Mutating a minibinder against an Hpt domain-containing protein

The target is an Hpt domain-containing protein from Pseudodesulfovibrio indicus.

Target sequence: MPRIPVTVDPELEPIMARYLDLRRQELIALKAALDKEDYDSVIEFGHTLKGNGSSYGFPRLSELGRELEGAGAARDRDAAIELAGEVGYFLDNVDITFG

Starting binder sequence: SEKKERYKELRIFIEGLADEAMPLWIYLRRIADDSGDEEIAEIARELMKEVRDLIEELLDLQLKVLKKEIEED

Computed backbone of the complex, before any changes:
Amino acid sequence: MPRIPVTVDPELEPIMARYLDLRRQELIALKAALDKEDYDSVIEFGHTLKGNGSSYGFPRLSELGRELEGAGAARDRDAAIELAGEVGYFLDNVDITFG
Amino acid sequence: SEKKERYKELRIFIEGLADEAMPLWIYLRRIADDSGDEEIAEIARELMKEVRDLIEELLDLQLKVLKKEIEED
């Protein structure tokens, strides 16, 4: 399965690893929140991704964050679940090249 | 719980701090690259290291707060 390549300044490597791990932990909590129909948490996670994804070098995360924030505001469970899955796919498949 | 909500608010605040610091690193690199003066470039590079370390520590703190927030479930 093809990886999602991203090139990042090598001086930022410890930051990128921590950033992605943090997003992974938040995604786990989000899936539990979705089981409880906690759309405030969906909006918050979406806002996080939207606000910082691009500045850390991951514009796809910012795009997903914007959509997820919107799904949360609409209380659209099916959309929120699908988008959470897309975030998980990105986090599982991103392949960072430092150079 | 009220404690869980306090951790959530703290986590979001720390996230904002880290987000504001990333542009500092980028602009300091531009100074180091473009100054035309090695003394200025050396100072900018040292500041970049300090900002990078700060962001790293803020992300570590954010994770620690997230774990405490989860434990309140």

Every structure here is computed, and every binding outcome is inferred from those structures rather than measured.

Variant 1. Mutating binder alanine 18 to arginine leaves predicted affinity about the same. Ala18, on the first helix, only grazes target Tyr56. The arginine hydrogen-bonds to that tyrosine but also brings its positive charge near target Arg23, so attraction and repulsion may cancel. The starting sequence remains the working design.

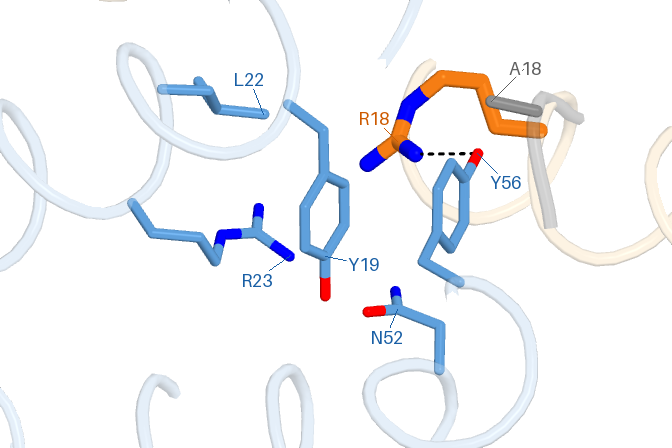
Alanine 18 to arginine, with the old side chain in gray, the new one in orange, and target residues including Arg23 and Tyr56 in blue. Here and below, any dashes link polar atoms that lie close in one sampled model; only those that persist from model to model count as bonds in the text.

Variant 2. Isoleucine 55 to glutamate and leucine 59 to glutamate together make the design rank far worse. On the binder's second helix, Ile55 rests against target Ile15, and Leu59 against target Ile15, Arg18 and Tyr19. With both glutamates, the binder can no longer be placed reliably on the target. Burying charge in this largely nonpolar patch is a likely cause, though neither mutation is tested alone. Both are dropped.

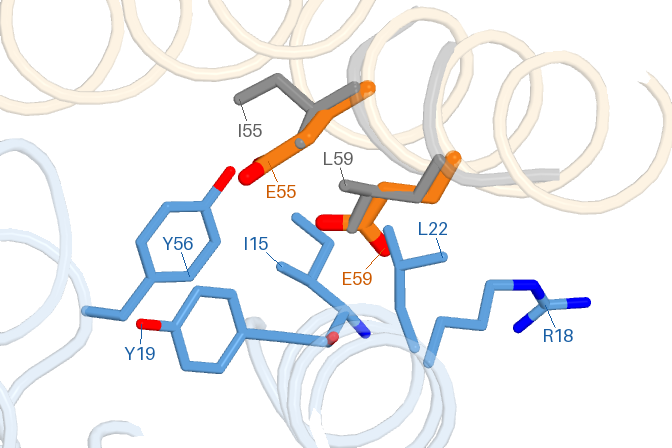
Isoleucine 55 and leucine 59 to glutamate, laid onto the earlier design's pose beside target Ile15, Arg18 and Tyr19.

Variant 3. With leucine 63 to tyrosine, predicted affinity decreases. Leu63, on the binder's second helix, lies against target Leu22 and Gln25, whereas the tyrosine keeps only Leu22. Contacts on the first helix also go, including that of binder Met22 with target Tyr56, suggesting that the bulky ring shifts how the binder sits. Leucine stays.

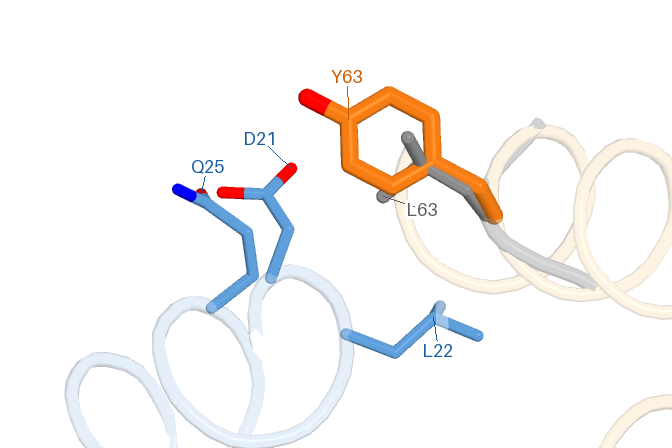
Leucine 63 to tyrosine, with target Asp21, Leu22 and Gln25.

Variant 4. A design carrying isoleucine 12 to glutamate and leucine 59 to alanine is expected to be a far weaker binder. It has no dependable bound model, so only the old contacts offer clues. Binder Ile12, on the first helix, touches target Glu44, which could repel a glutamate, and alanine probably leaves a gap where binder Leu59 meets target Ile15, Arg18 and Tyr19. Either or both could be responsible, and neither is kept.

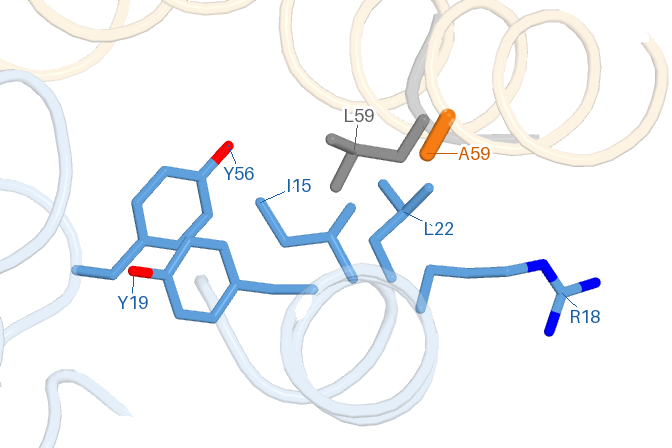
Leucine 59 to alanine, among target Ile15, Arg18, Tyr19, Leu22 and Tyr56.

Variant 5. Tryptophan 25 to phenylalanine is predicted to boost binding. From the binder's first helix, Trp25 covers target Asp9, Glu11 and Leu12, and the smaller ring keeps the latter two. Binder Met48 now reaches target Glu11, and binder Arg52 shifts from target Ile15 to Pro14. Phenylalanine may let the second helix settle more comfortably while preserving the nonpolar contact with target Leu12. This becomes the working design.

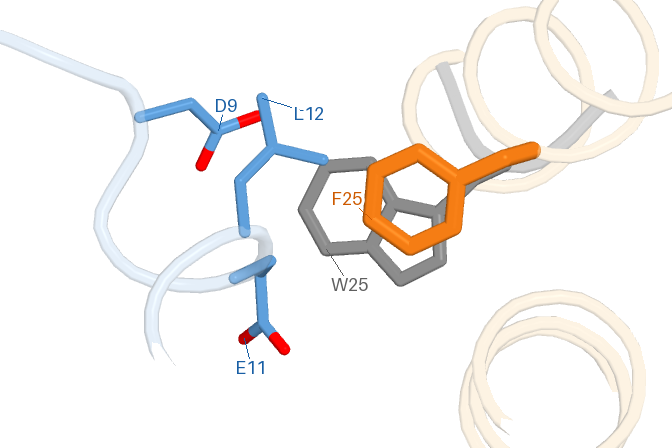
Tryptophan 25 to phenylalanine, beside target Asp9, Glu11 and Leu12.

Variant 6. Methionine 22 to glutamine decreases predicted affinity sharply. Met22, on the binder's first helix, spans target Leu12 and Tyr56, but glutamine retains only the tyrosine. Binder Phe25 also loses target Leu12, and binder Arg52 loses a hydrogen bond to the backbone of target Glu11. Although similar in length, the polar side chain appears to be a poor substitute in this hydrophobic cluster. Methionine is retained.

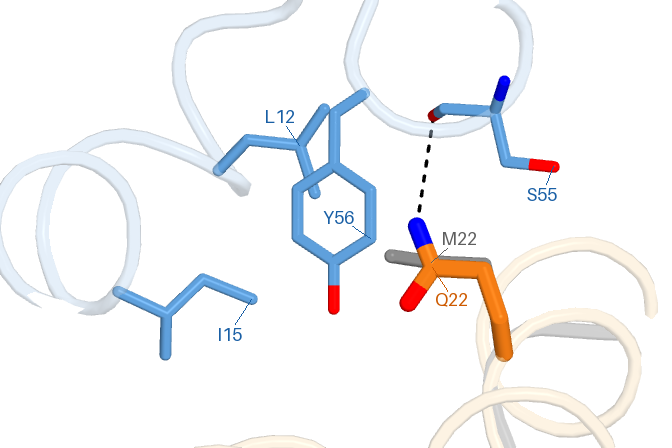
Methionine 22 to glutamine, with target Leu12, Ile15, Ser55 and Tyr56.

Variant 7. Combining lysine 8 to arginine, isoleucine 12 to leucine and isoleucine 70 to methionine gives a design that ranks better. On the binder's first helix, Arg8 keeps the lysine's salt bridge to target Glu44, and Leu12 touches that glutamate as isoleucine does. Near the end of the second helix, Met70 sits against target Ala29, which isoleucine hardly reaches. The extra reach could help, but its share cannot be separated from the others. All three mutations enter the working design.

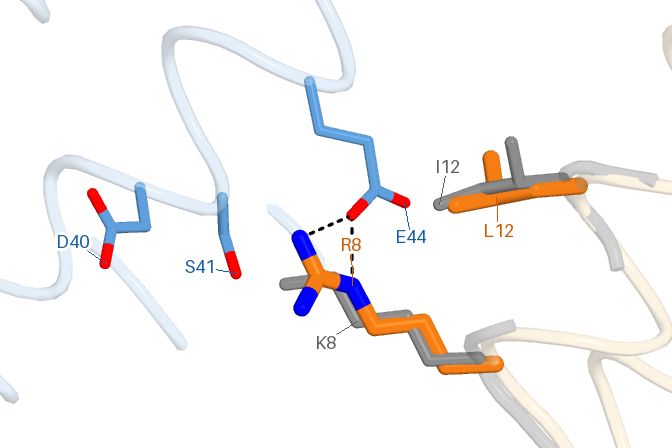
Lysine 8 to arginine and isoleucine 12 to leucine, near target Asp40, Ser41 and Glu44.

Variant 8. Methionine 48 to tryptophan with leucine 63 to valine, both on the second helix, ranks about level with the working design. Tryptophan meets target Glu11 just as methionine does, finding no new partner for its larger surface. The shorter valine holds target Leu22 but gives up Gln25. The mutations may each be tolerated or may offset one another, and neither is carried forward.

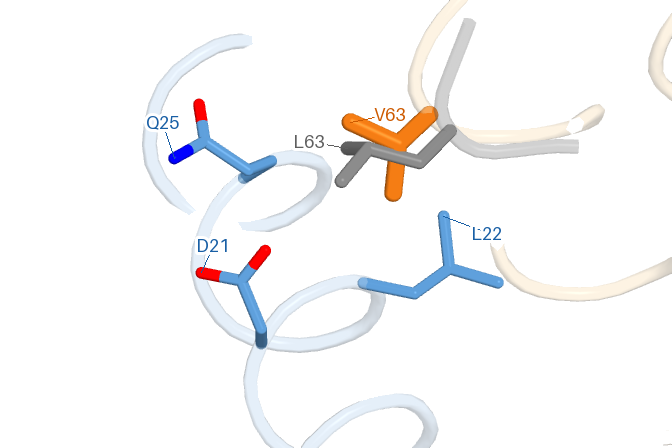
Leucine 63 to valine, with target Asp21, Leu22 and Gln25.

Variant 9. With isoleucine 43 to threonine and glutamate 56 to alanine, both on the second helix, predicted affinity increases. Position 43 has no lasting target contact in either form. Binder Glu56 touches target Ile15 and forms a salt bridge with target Arg18, while alanine simply rests against Arg18. Elsewhere, binder Arg29, Arg45 and Arg52 gain contacts with target Asp9, Glu11 and Ile15, respectively. A small residue may allow a closer fit that outweighs the lost salt bridge, although an indirect effect of the threonine is also possible. Both mutations are kept.

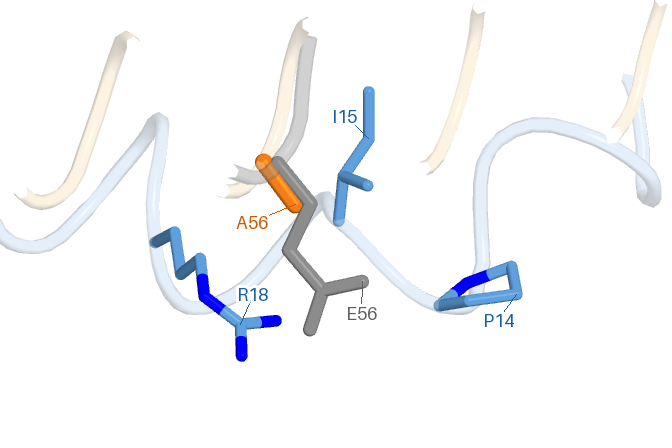
Glutamate 56 to alanine, beside target Pro14, Ile15 and Arg18.

Variant 10. Proline 23 to alanine, arginine 52 to valine and lysine 67 to leucine leave predicted binding essentially unchanged. Binder position 23 makes no steady contact either way. On the second helix, binder Arg52 engages both the charge and the backbone of target Glu11 and lies over Pro14 and Ile15, while valine keeps only Pro14. Leucine gives up the hydrogen bond from binder Lys67 to target Gln25. Binder Phe25 gains target Asp9, but the contacts do not explain why so many losses cost so little. The working design stands.

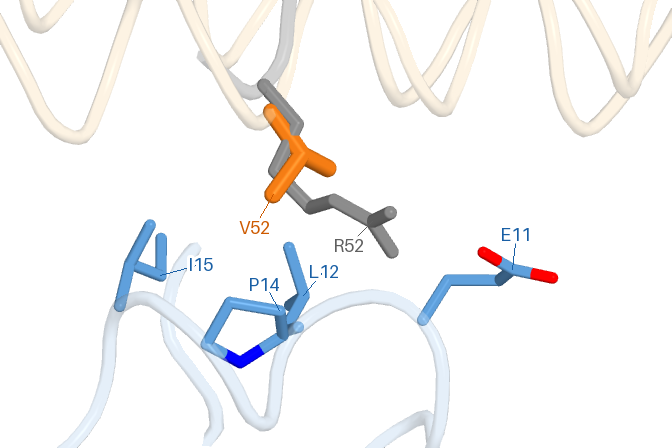
Arginine 52 to valine, with target Glu11, Leu12, Pro14 and Ile15.

Variant 11. Arginine 11 to asparagine, leucine 12 to lysine and lysine 67 to serine are together predicted to diminish binding greatly. Binder Arg11 forms a salt bridge with target Glu44, whereas asparagine merely brushes target Glu26. Binder Lys12 keeps the leucine's contact with Glu44 and adds a salt bridge, and the serine loses the hydrogen bond to target Gln25. Since variant 10 tolerates losing that bond, the first-helix mutations are the likelier cause. Moving a positive charge along by one residue may not preserve its value. None is adopted.

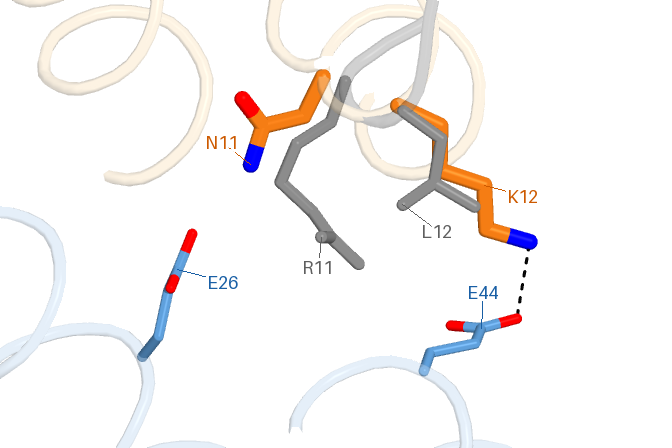
Arginine 11 to asparagine and leucine 12 to lysine, near target Glu26 and Glu44.

Variant 12. Leucine 63 to methionine is expected to bind about as well as the working design. Methionine preserves the contacts with target Leu22 and Gln25 and adds Asp21, while binder Lys67 loses its hydrogen bond to target Gln25. A flexible nonpolar chain seems to fit here more readily than the rigid tyrosine ring, but it offers no clear advantage, and leucine remains.

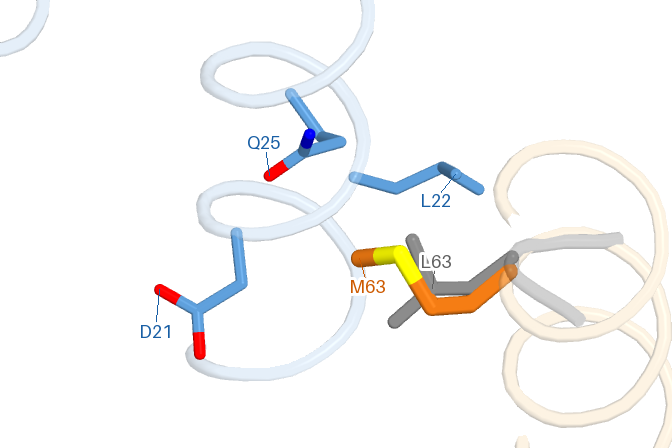
Leucine 63 to methionine, with target Asp21, Leu22 and Gln25.

Variant 13. Changing glutamate 15 to valine makes the design rank far worse. Glu15, on the binder's first helix, both touches and hydrogen-bonds to target Thr48, despite lying near the like charge of target Glu26. Valine keeps only the packing. The hydrogen bond alone is an incomplete explanation, since variants 1 and 8 lose it without penalty. In variant 8, however, the glutamate pairs with target Arg23 and Asn52 instead, which suggests that this polar site offers several partners that valine cannot satisfy. Glutamate stays.

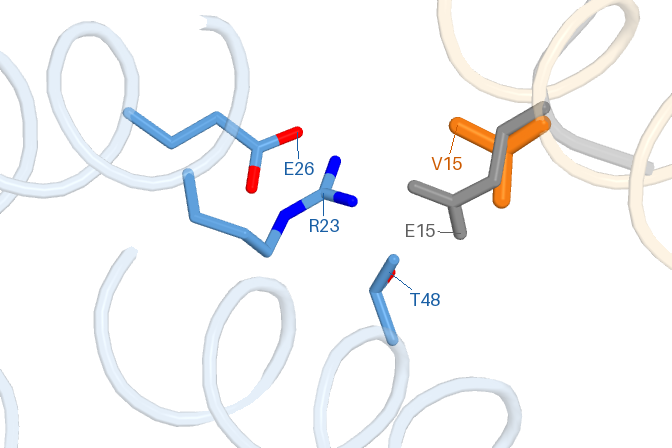
Glutamate 15 to valine, among target Arg23, Glu26 and Thr48.

Variant 14. Arginine 6 to methionine and proline 23 to alanine make no appreciable difference to predicted affinity. Neither first-helix position has a consistent target contact before or after. Binder Asp19, Arg29 and Arg45 lose contacts with target Asn52, Asp9 and Glu11, respectively, so those particular interactions probably contribute little. The mutations are set aside.

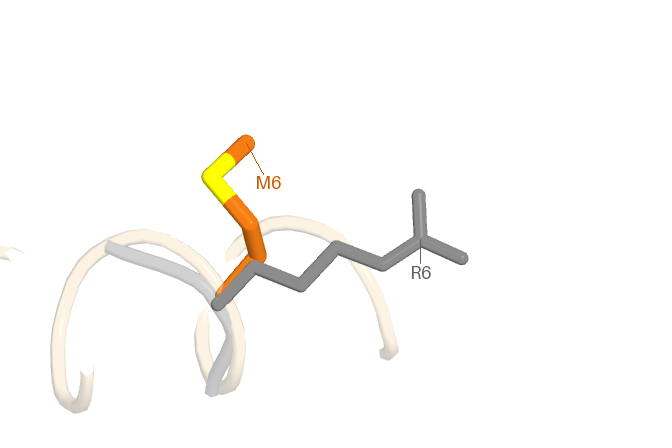
Arginine 6 to methionine, with no target residue close enough to be drawn.

Variant 15. Aspartate 19 to asparagine with arginine 52 to valine is expected to give a weaker binder. Asp19, on the binder's first helix, hydrogen-bonds to target Asn52, which the asparagine scarcely touches. Valine again keeps target Pro14 and loses Glu11 and Ile15. Its tolerance in variant 10 points toward the asparagine or the combination, but the hydrogen bond also disappears harmlessly in variants 10 and 14, so the cause is uncertain. Neither mutation is kept.

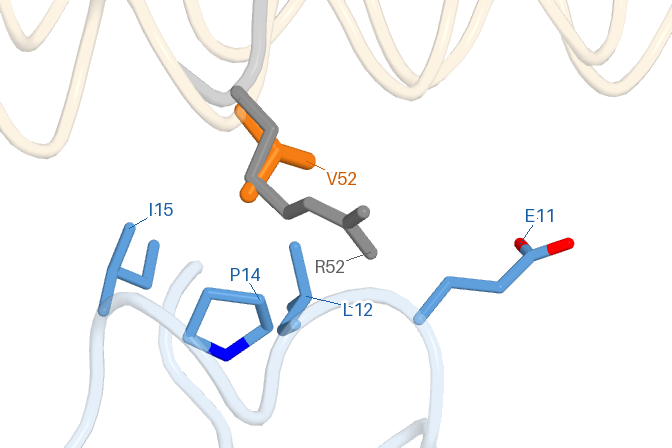
Arginine 52 to valine, beside target Glu11, Leu12, Pro14 and Ile15.

Variant 16. Aspartate 73 to serine ranks about the same as the working design. This residue ends the binder chain, outside the helix, and neither side chain holds a stable target contact, which likely explains the indifference. Aspartate is retained.

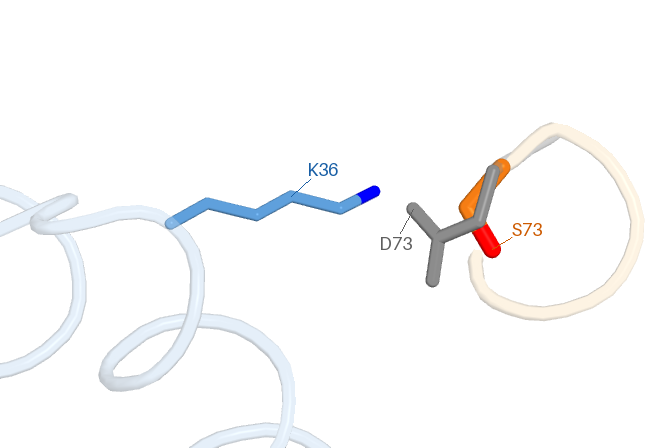
Aspartate 73 to serine, with target Lys36.

The best design overall is variant 9, which ranks far better than the start and has a confidently predicted interface. It carries lysine 8 to arginine, isoleucine 12 to leucine, tryptophan 25 to phenylalanine, isoleucine 43 to threonine, glutamate 56 to alanine and isoleucine 70 to methionine.

Final binder sequence: SEKKERYRELRLFIEGLADEAMPLFIYLRRIADDSGDEEIAETARELMKEVRDLIAELLDLQLKVLKKEMEED

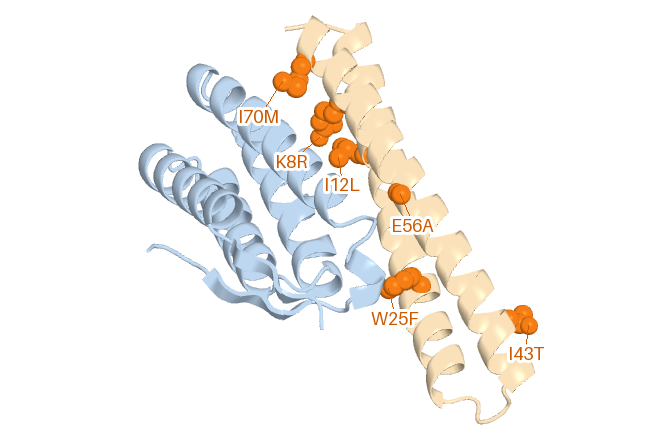
The whole final complex, with the target in pale blue, the binder in pale orange, and side chains that differ from the start as orange spheres.

Against this target, the predictions favor two helices with a nonpolar core of contacts. Binder Met22 covers target Leu12 and Tyr56, and phenylalanine is preferred to tryptophan at nearby position 25. Binder Ile55 and Leu59 cover target Ile15, Arg18 and Tyr19. The strip continues through binder Leu63, Leu66 and Met70, along the target helix from Leu22 to Ala29, with leucine or methionine suiting position 63. Alanine at binder position 56 and methionine at 70 belong to favored combinations, though neither is tested alone.

Around that core, the predictions favor well-placed charges. Binder Glu15 faces the polar site around target Thr48, with binder Asp19 beside target Asn52. Binder Arg8 and Arg11 pair with target Glu44, and binder Leu12 rests against it. The changes to avoid are glutamine at binder position 22, valine at 15 and tyrosine at 63. On the evidence of combined mutations, it also seems best to avoid charging positions 55 and 59, shrinking 59, or replacing the arginine and nonpolar residue at 11 and 12. An added salt bridge or hydrogen bond does not by itself ensure higher predicted affinity.